Scientist: The target is a hemerythrin-like domain-containing protein from Rhodospirillales, and the binder is a nanobody, both numbered sequentially.

Target: MIEINFPPLDSDHRFLMAMLDELARAAREGADANLLEDQSLEVTASLESHFAKEERMLEECLDAKRGQHMARHAELLDSMSAMNGAVLSALGPVGAYERVMSFANELALEVAAFDLEAAPGILALQKS

Starting nanobody: EVQLVESGGGLVQAGGSLRLSCVASGIKKSHRRQAWYRQPPGNERDWVATIYYRITFYADSVKGRFTVSRDNAKNTLYLQMNSLEPEDTATYYCWDHRGKIWGQGTLVTVSS

The two are predicted to dock like this:
């Protein structure tokens, strides 16, 4: 099977944050549960794919903290899955906005940890 | 369930333009993360552009020359390709991220 080249990691991180901003905006504006569900499914699919790519890279470079990152990825996926359209709708516009932004902050912390701990080794492998 | 059908490929001279379309069926009219990829003859399938709402990202090799867009009412993804170069010769595929499906591809040949 011919291998598919994915977007650069930095671009994909920014794309995920922009998708979360769009979900937060829709929630703040009082979007109905069906729209929030559709957007949540898009974020979940994107996050699953992004983490799978990062986990492959962590394995390839034999990163010493790869288990910690994989555990954080699982926690973030569980948290994202819990933010379905019904839950966000029940929280109301302000509560839903705050819930999405809280998740975005937690994801940003893992991105920062990944950048500090794993990305240099991964980038060195890609350039060599 | 979900099907993607690309069209608009063909033979074009260097410096020319083409507009590719990708019509989705089996998807309700909603905002989707979709992308264009291309596979040059004998090579890997390379990422070209991604769109979700008004958020777009492009590969460096096409930035400024290609524009991705979506018409949600028609469930159609577009790729406007300008200033085409022979290196743009490839089969172009659309990708629906949530459905995890590819279209059949449309061939673009850029002659010098």
């Amino acid at each position: 099977m011919i291998e598919i080249n994915f977007p650069p990691l930095d671009s994909d991180h920014r794309f995920l944050m922009a998708m979360l901003d769009e979900l937060a905006r829709a929630a703040r504006e009082g979007a109905d549960a069906n729209l929030l569900e559709d957007q949540s499914l898009e974020v979940t699919a994107s996050l699953e794919s992004h983490f799978a790519k990062e986990e492959r890279m962590l394995e390839e470079c034999l990163d010493a903290k790869r288990g910690q990152h994989m555990a954080r990825h699982a926690e973030l996926l569980d948290s994202m899955s819990a933010m379905n359209g019904a839950v966000l709708s029940a929280l109301g516009p302000v509560g839903a906005y705050e819930r999405v932004m809280s998740f975005a902050n937690e994801l940003a912390l893992e991105v920062a940890a990944f950048d500090l701990e794993a990305a240099p080794g991964i980038l060195a492998l890609q350039k060599s | 369930e979900v099907q993607l059908v690309e069209s608009g490929g063909g033979l074009v001279q260097a410096g020319g333009s083409l507009r590719l379309s990708c019509v989705a069926s089996g998807i309700k009219k909603s905002h989707r993360r979709q992308a264009w990829y291309r596979q040059p003859p004998g090579n890997e399938r390379d990422w070209v552009a991604t769109i979700y709402y008004r958020i777009t990202f492009y590969a460096d090799s096409v930035k400024g020359r290609f524009t991705v867009s979506r018409d949600n009412a028609k469930n159609t993804l577009y790729l406007q390709m300008n200033s085409l170069e022979p290196e743009d010769t490839a089969t172009y595929y659309c990708w629906d991220h949530r459905g995890k499906i590819w279209g059949q591809g449309t061939l673009v040949t850029v002659s010098s």

Where is the site?

Colleague: It spans the target's N-terminal loop, I2 to P8, and a helical face where F15, A18 and M19 lie among charged residues such as R14, E22, D38 and E42. Every structure and outcome here is computed, not measured.

Scientist: Does K29->S/H97->Q leave binding intact?

Colleague: Yes, and predicted binding improves, so this becomes the current lead. In CDR3, H97 rests on target A45 and S46, whereas Q97 hydrogen-bonds to target S49. CDR1 position 29 has no stable contact either way, but the mutations' effects can't be separated.

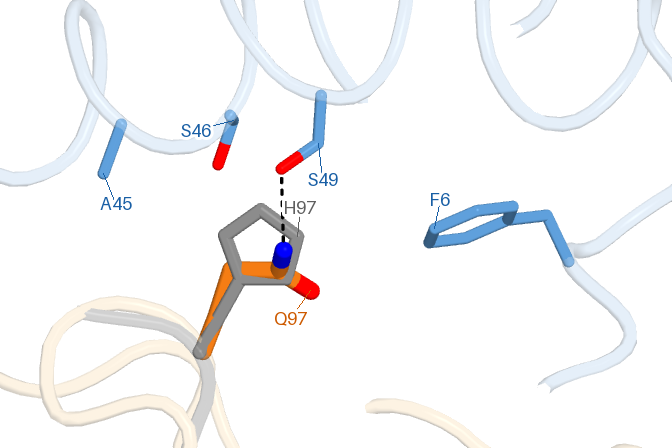
H97->Q near target A45, S46 and S49, with the old side chain gray, the new one orange and target residues blue. Here and below, any dashes link polar atoms that lie close in one sampled model; the text counts only contacts that most of the models share.

Scientist: Does binding survive R33->L?

Colleague: No, it is predicted to weaken. CDR1's R33 forms a salt bridge with target D12, hydrogen-bonds to S46 and lies against F15 and M19. Of these, leucine keeps only M19, though the backbone bond to target E42 remains.

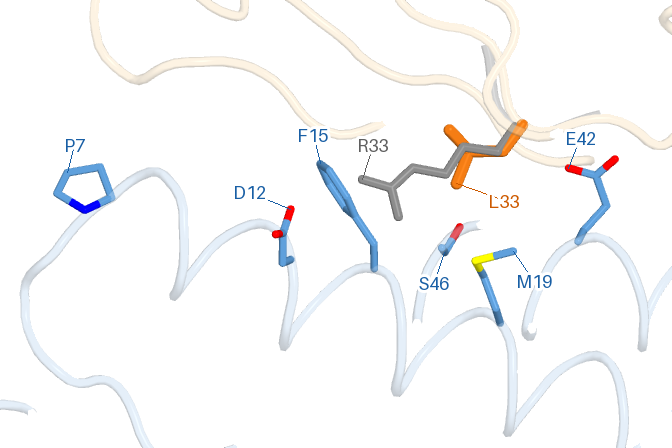
R33->L near target D12, F15, M19 and S46.

Scientist: How should Y53->N/I55->T rank against the current lead?

Colleague: Below it in predicted binding. In CDR2, Y53 contacts target E22 and Q39, and I55 covers F15 and A18. The smaller, polar replacements give up nearly all of that, probably leaving too little surface buried.

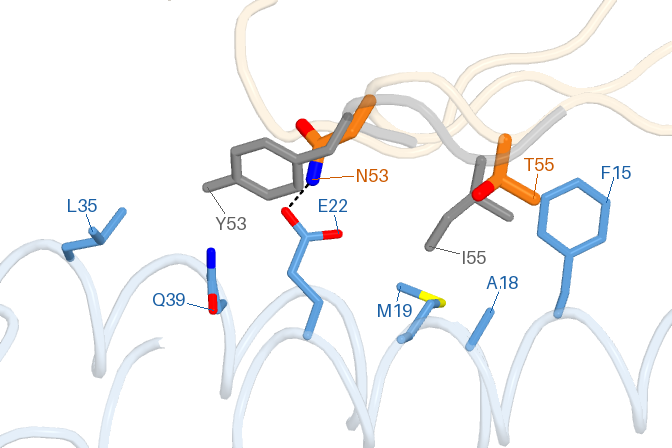
Y53->N/I55->T near target F15, A18, E22 and Q39.

Scientist: Is binding worse or better with R32->P/R33->K?

Colleague: Far worse, by prediction. Proline loses R32's salt bridge to target E42, and lysine loses R33's to target D12. Proline may also distort CDR1.

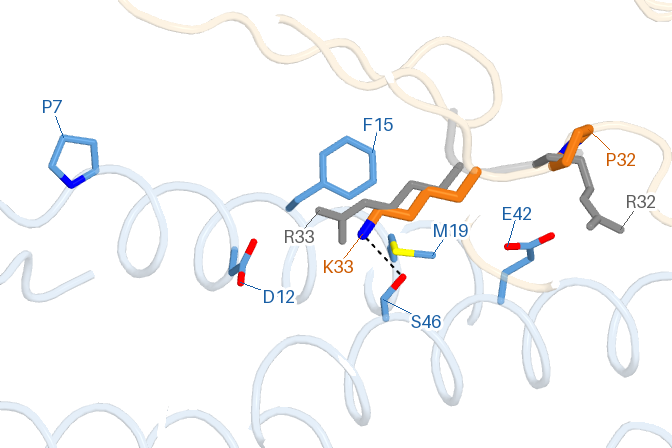
R32->P/R33->K near target D12, F15 and E42.

Scientist: Is F57->Y/R98->N harmful or helpful?

Colleague: Very harmful in the model, which finds no reliable binding arrangement. CDR2's F57 normally lies on target S11, R14 and F15, while CDR3's R98 pairs with target D38 and E42. Asparagine lacks that charge and reach, though either mutation could contribute.

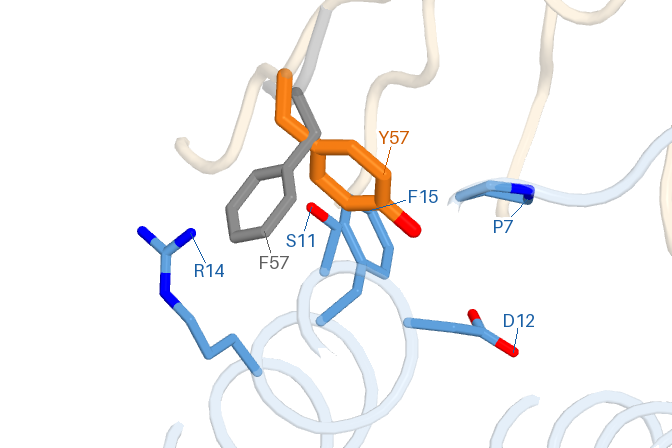
F57->Y laid onto the earlier design's pose, near target S11, R14 and F15.

Scientist: Would R33->S/I55->V be expected to raise or lower binding?

Colleague: Neither, most likely, so the lead stays. Serine gives up target D12, M19 and S46, and valine holds A18 but not F15. New framework contacts with target E3 and F6 may compensate.

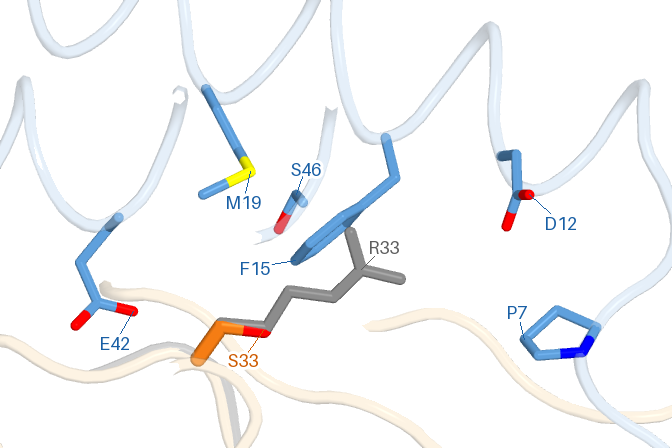
R33->S near target D12, F15, M19 and S46.

Scientist: Does R33->S/F57->Y leave binding intact?

Colleague: Yes, predicted binding is essentially untouched, and the lead stays. The same framework contacts appear, and Y57 hydrogen-bonds to target R14's backbone while still touching F15. Tyrosine is tolerated here, which casts suspicion on R98->N in the earlier pair.

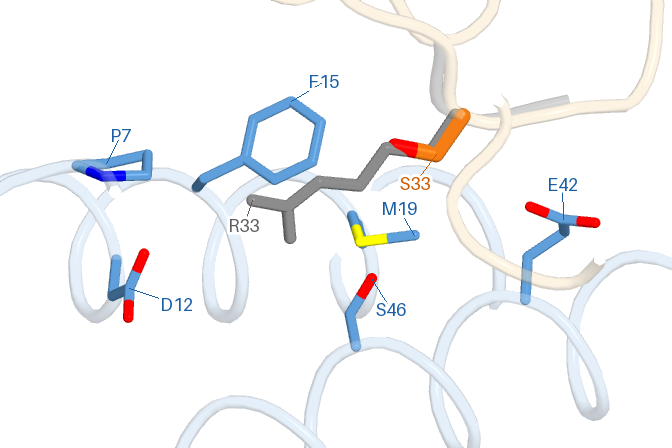
R33->S near target D12, F15 and E42.

Scientist: Does binding survive H31->W/R33->H?

Colleague: No, it weakens sharply in the prediction. CDR1's H31 grazes target L35, D38 and E42, but tryptophan finds no lasting contact. H33 hydrogen-bonds to target E42 while losing D12, M19 and S46. Contacts shift elsewhere too, suggesting that the nanobody sits differently.

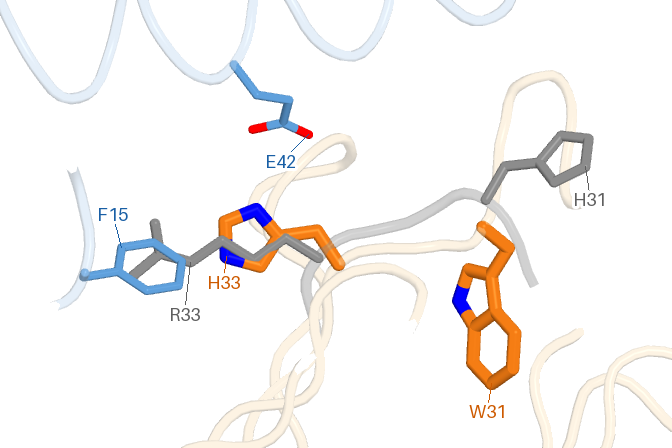
H31->W/R33->H near target F15 and E42, with the old binder laid onto the new pose.

Scientist: How should R98->Y rank against the current lead?

Colleague: Far below it, with no dependable pose predicted. Like asparagine, tyrosine cannot form salt bridges with target D38 and E42, so this acidic patch appears to need arginine's charge.

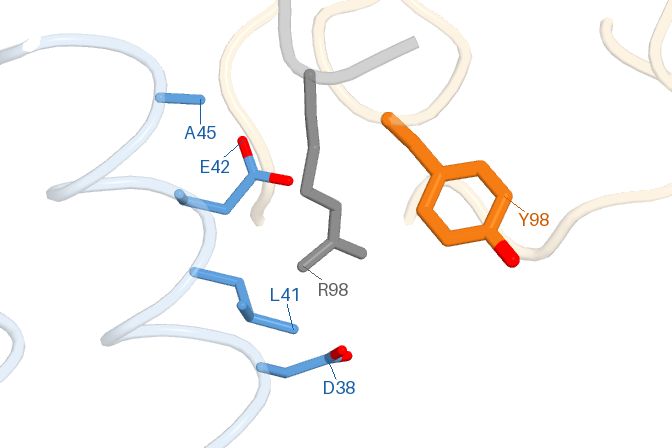
R98->Y laid onto the earlier design's pose, near target D38, L41, E42 and A45.

Scientist: Is binding worse or better with R32->K?

Colleague: The prediction is far worse, and the binder's placement becomes uncertain. R32 pairs with target E42, yet retaining the positive charge isn't enough. Arginine's broad, flat tip may matter, but the contacts don't settle it.

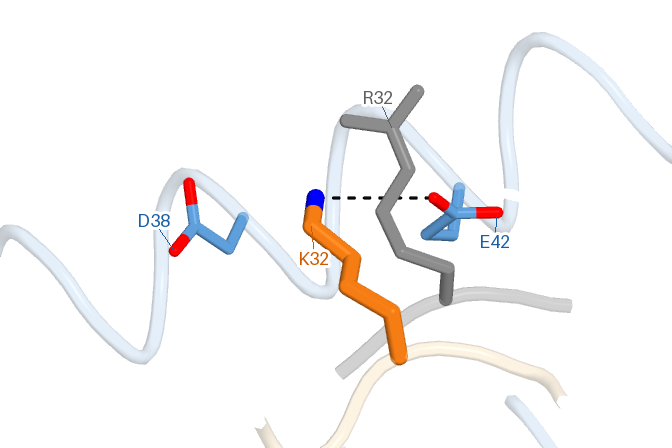
R32->K near target D38 and E42.

Scientist: Is Y52->P/I55->F harmful or helpful?

Colleague: It is predicted to be very harmful, leaving no convincing complex. CDR2's Y52 spans target F15, M19, E22 and E42. Proline removes that ring and constrains the backbone, while phenylalanine might crowd I55's place beside target A18.

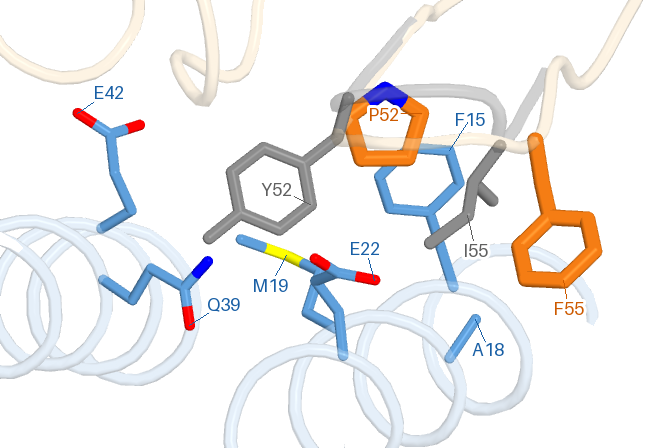
Y52->P/I55->F laid onto the earlier design's pose, near target F15, A18 and M19.

Scientist: Would Y52->L/T56->L be expected to raise or lower binding?

Colleague: Lower it greatly, and again the pose is unresolved. Neighboring T56 only brushes target F15, so losing Y52's ring is the likelier cause, although neither candidate changes Y52 alone.

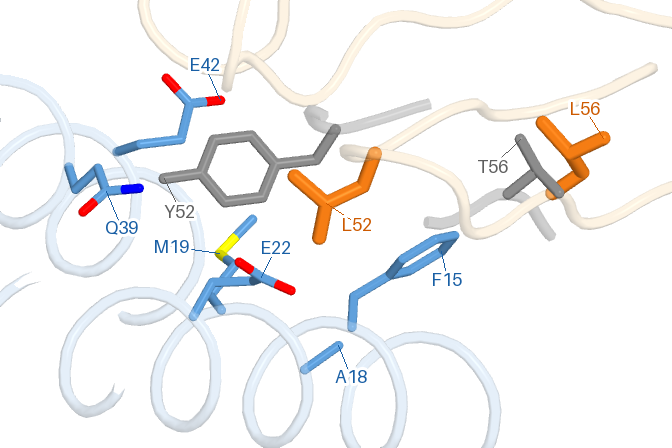
Y52->L/T56->L near target F15, M19, E22 and E42.

Scientist: Does F57->D leave binding intact?

Colleague: Yes, and it improves predicted binding, making this the current lead. Where phenylalanine merely leans on target S11 and R14, aspartate hydrogen-bonds to the first and forms a salt bridge with the second, still touching F15. Matching this polar edge seemingly outweighs Y53's lost contact with target Q39.

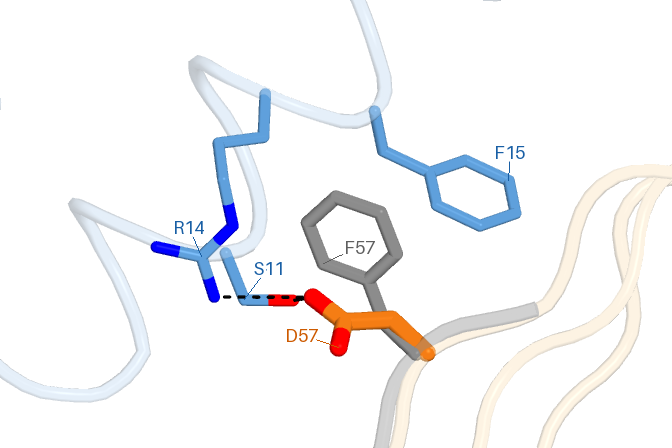
F57->D near target S11, R14 and F15.

Scientist: Does binding survive I55->M?

Colleague: Yes, it is modelled as about the same, so I55 stays. Methionine keeps target F15 and A18 and also reaches R14, while R33 trades target M19 and S46 for packing against E42.

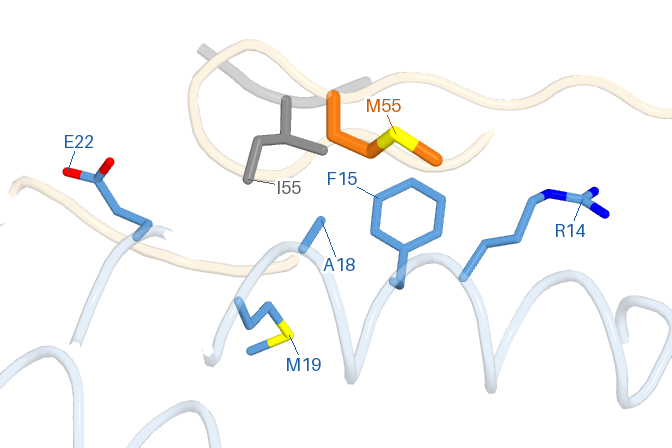
I55->M near target R14, F15 and A18.

Scientist: How should R33->L/Y53->I rank against the current lead?

Colleague: Above it in predicted binding, so both carry forward. L33 gives up target D12 and S46 but fits against F15, M19 and E42. I53 keeps target E22 and restores contact with Q39. Q97 switches its hydrogen bonding from target S49 to E42, which loses its salt bridge with R32. Since R33->L alone fares worse in an earlier lead, its value probably depends on its surroundings.

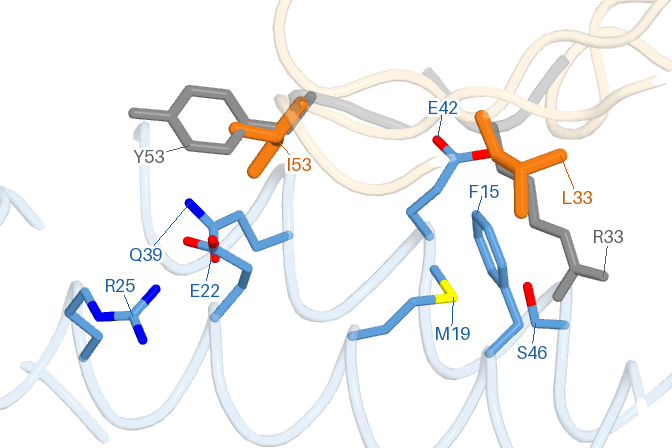
R33->L/Y53->I near target F15, M19, E22, Q39 and E42.

Scientist: Is binding worse or better with L33->M/T50->P?

Colleague: Worse, the model says. Methionine keeps target F15 and M19 but stops packing against E42, and Q97 loses its bonds to that glutamate, although R32's salt bridge returns. Proline at CDR2 position 50 still touches target F15 but may strain the strand.

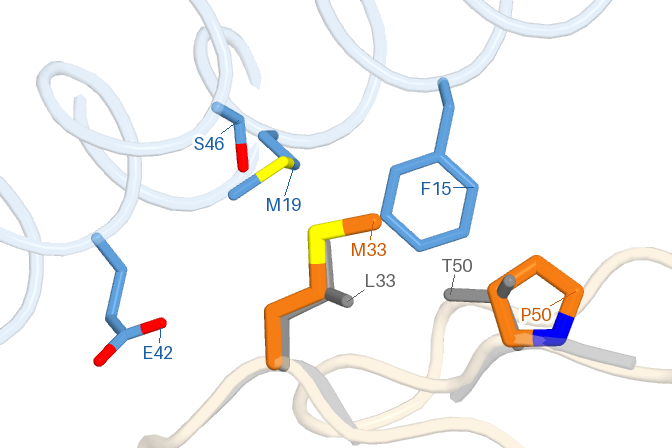
L33->M/T50->P near target F15, M19 and E42.

Scientist: Which design is best overall?

Colleague: The one carrying K29->S/R33->L/Y53->I/F57->D/H97->Q. It is predicted to bind far better than the start, and its modelled interface is confident.

Final nanobody: EVQLVESGGGLVQAGGSLRLSCVASGIKSSHRLQAWYRQPPGNERDWVATIYIRITDYADSVKGRFTVSRDNAKNTLYLQMNSLEPEDTATYYCWDQRGKIWGQGTLVTVSS

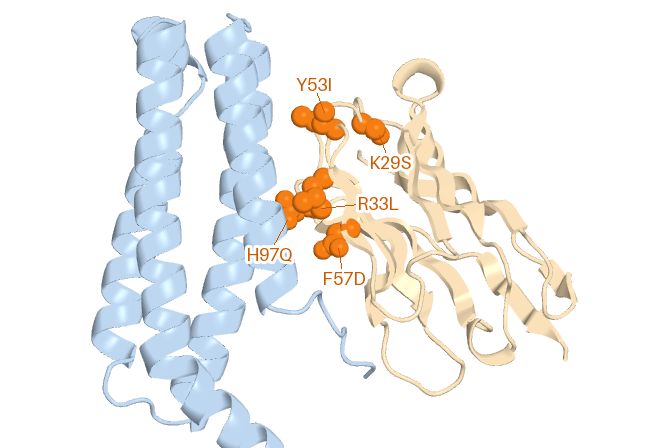
The final complex, with the target pale blue, the binder pale orange and side chains that differ from the start as orange spheres.

Scientist: What does this target want from a binder?

Colleague: The predictions favor covering target F15, A18 and M19 with Y52's ring, a medium hydrophobic side chain at 55 and, in the final setting, L33 alongside I53. They favor R98 against target D38 and E42, with Q97 hydrogen-bonding nearby. Aspartate suits position 57 near target R14, though that salt bridge isn't evident in the final model. Framework Y37, E44 to W47 and W102 hold the target's N-terminal loop, but no candidate varies them.

They also favor keeping R32, even though its salt bridge proves dispensable. They argue against uncharged replacements for R98 and against small polar residues at 53 and 55 together. Prolines at 32, 50 and 52 and tryptophan at 31 also fare poorly, though each appears only with a second mutation.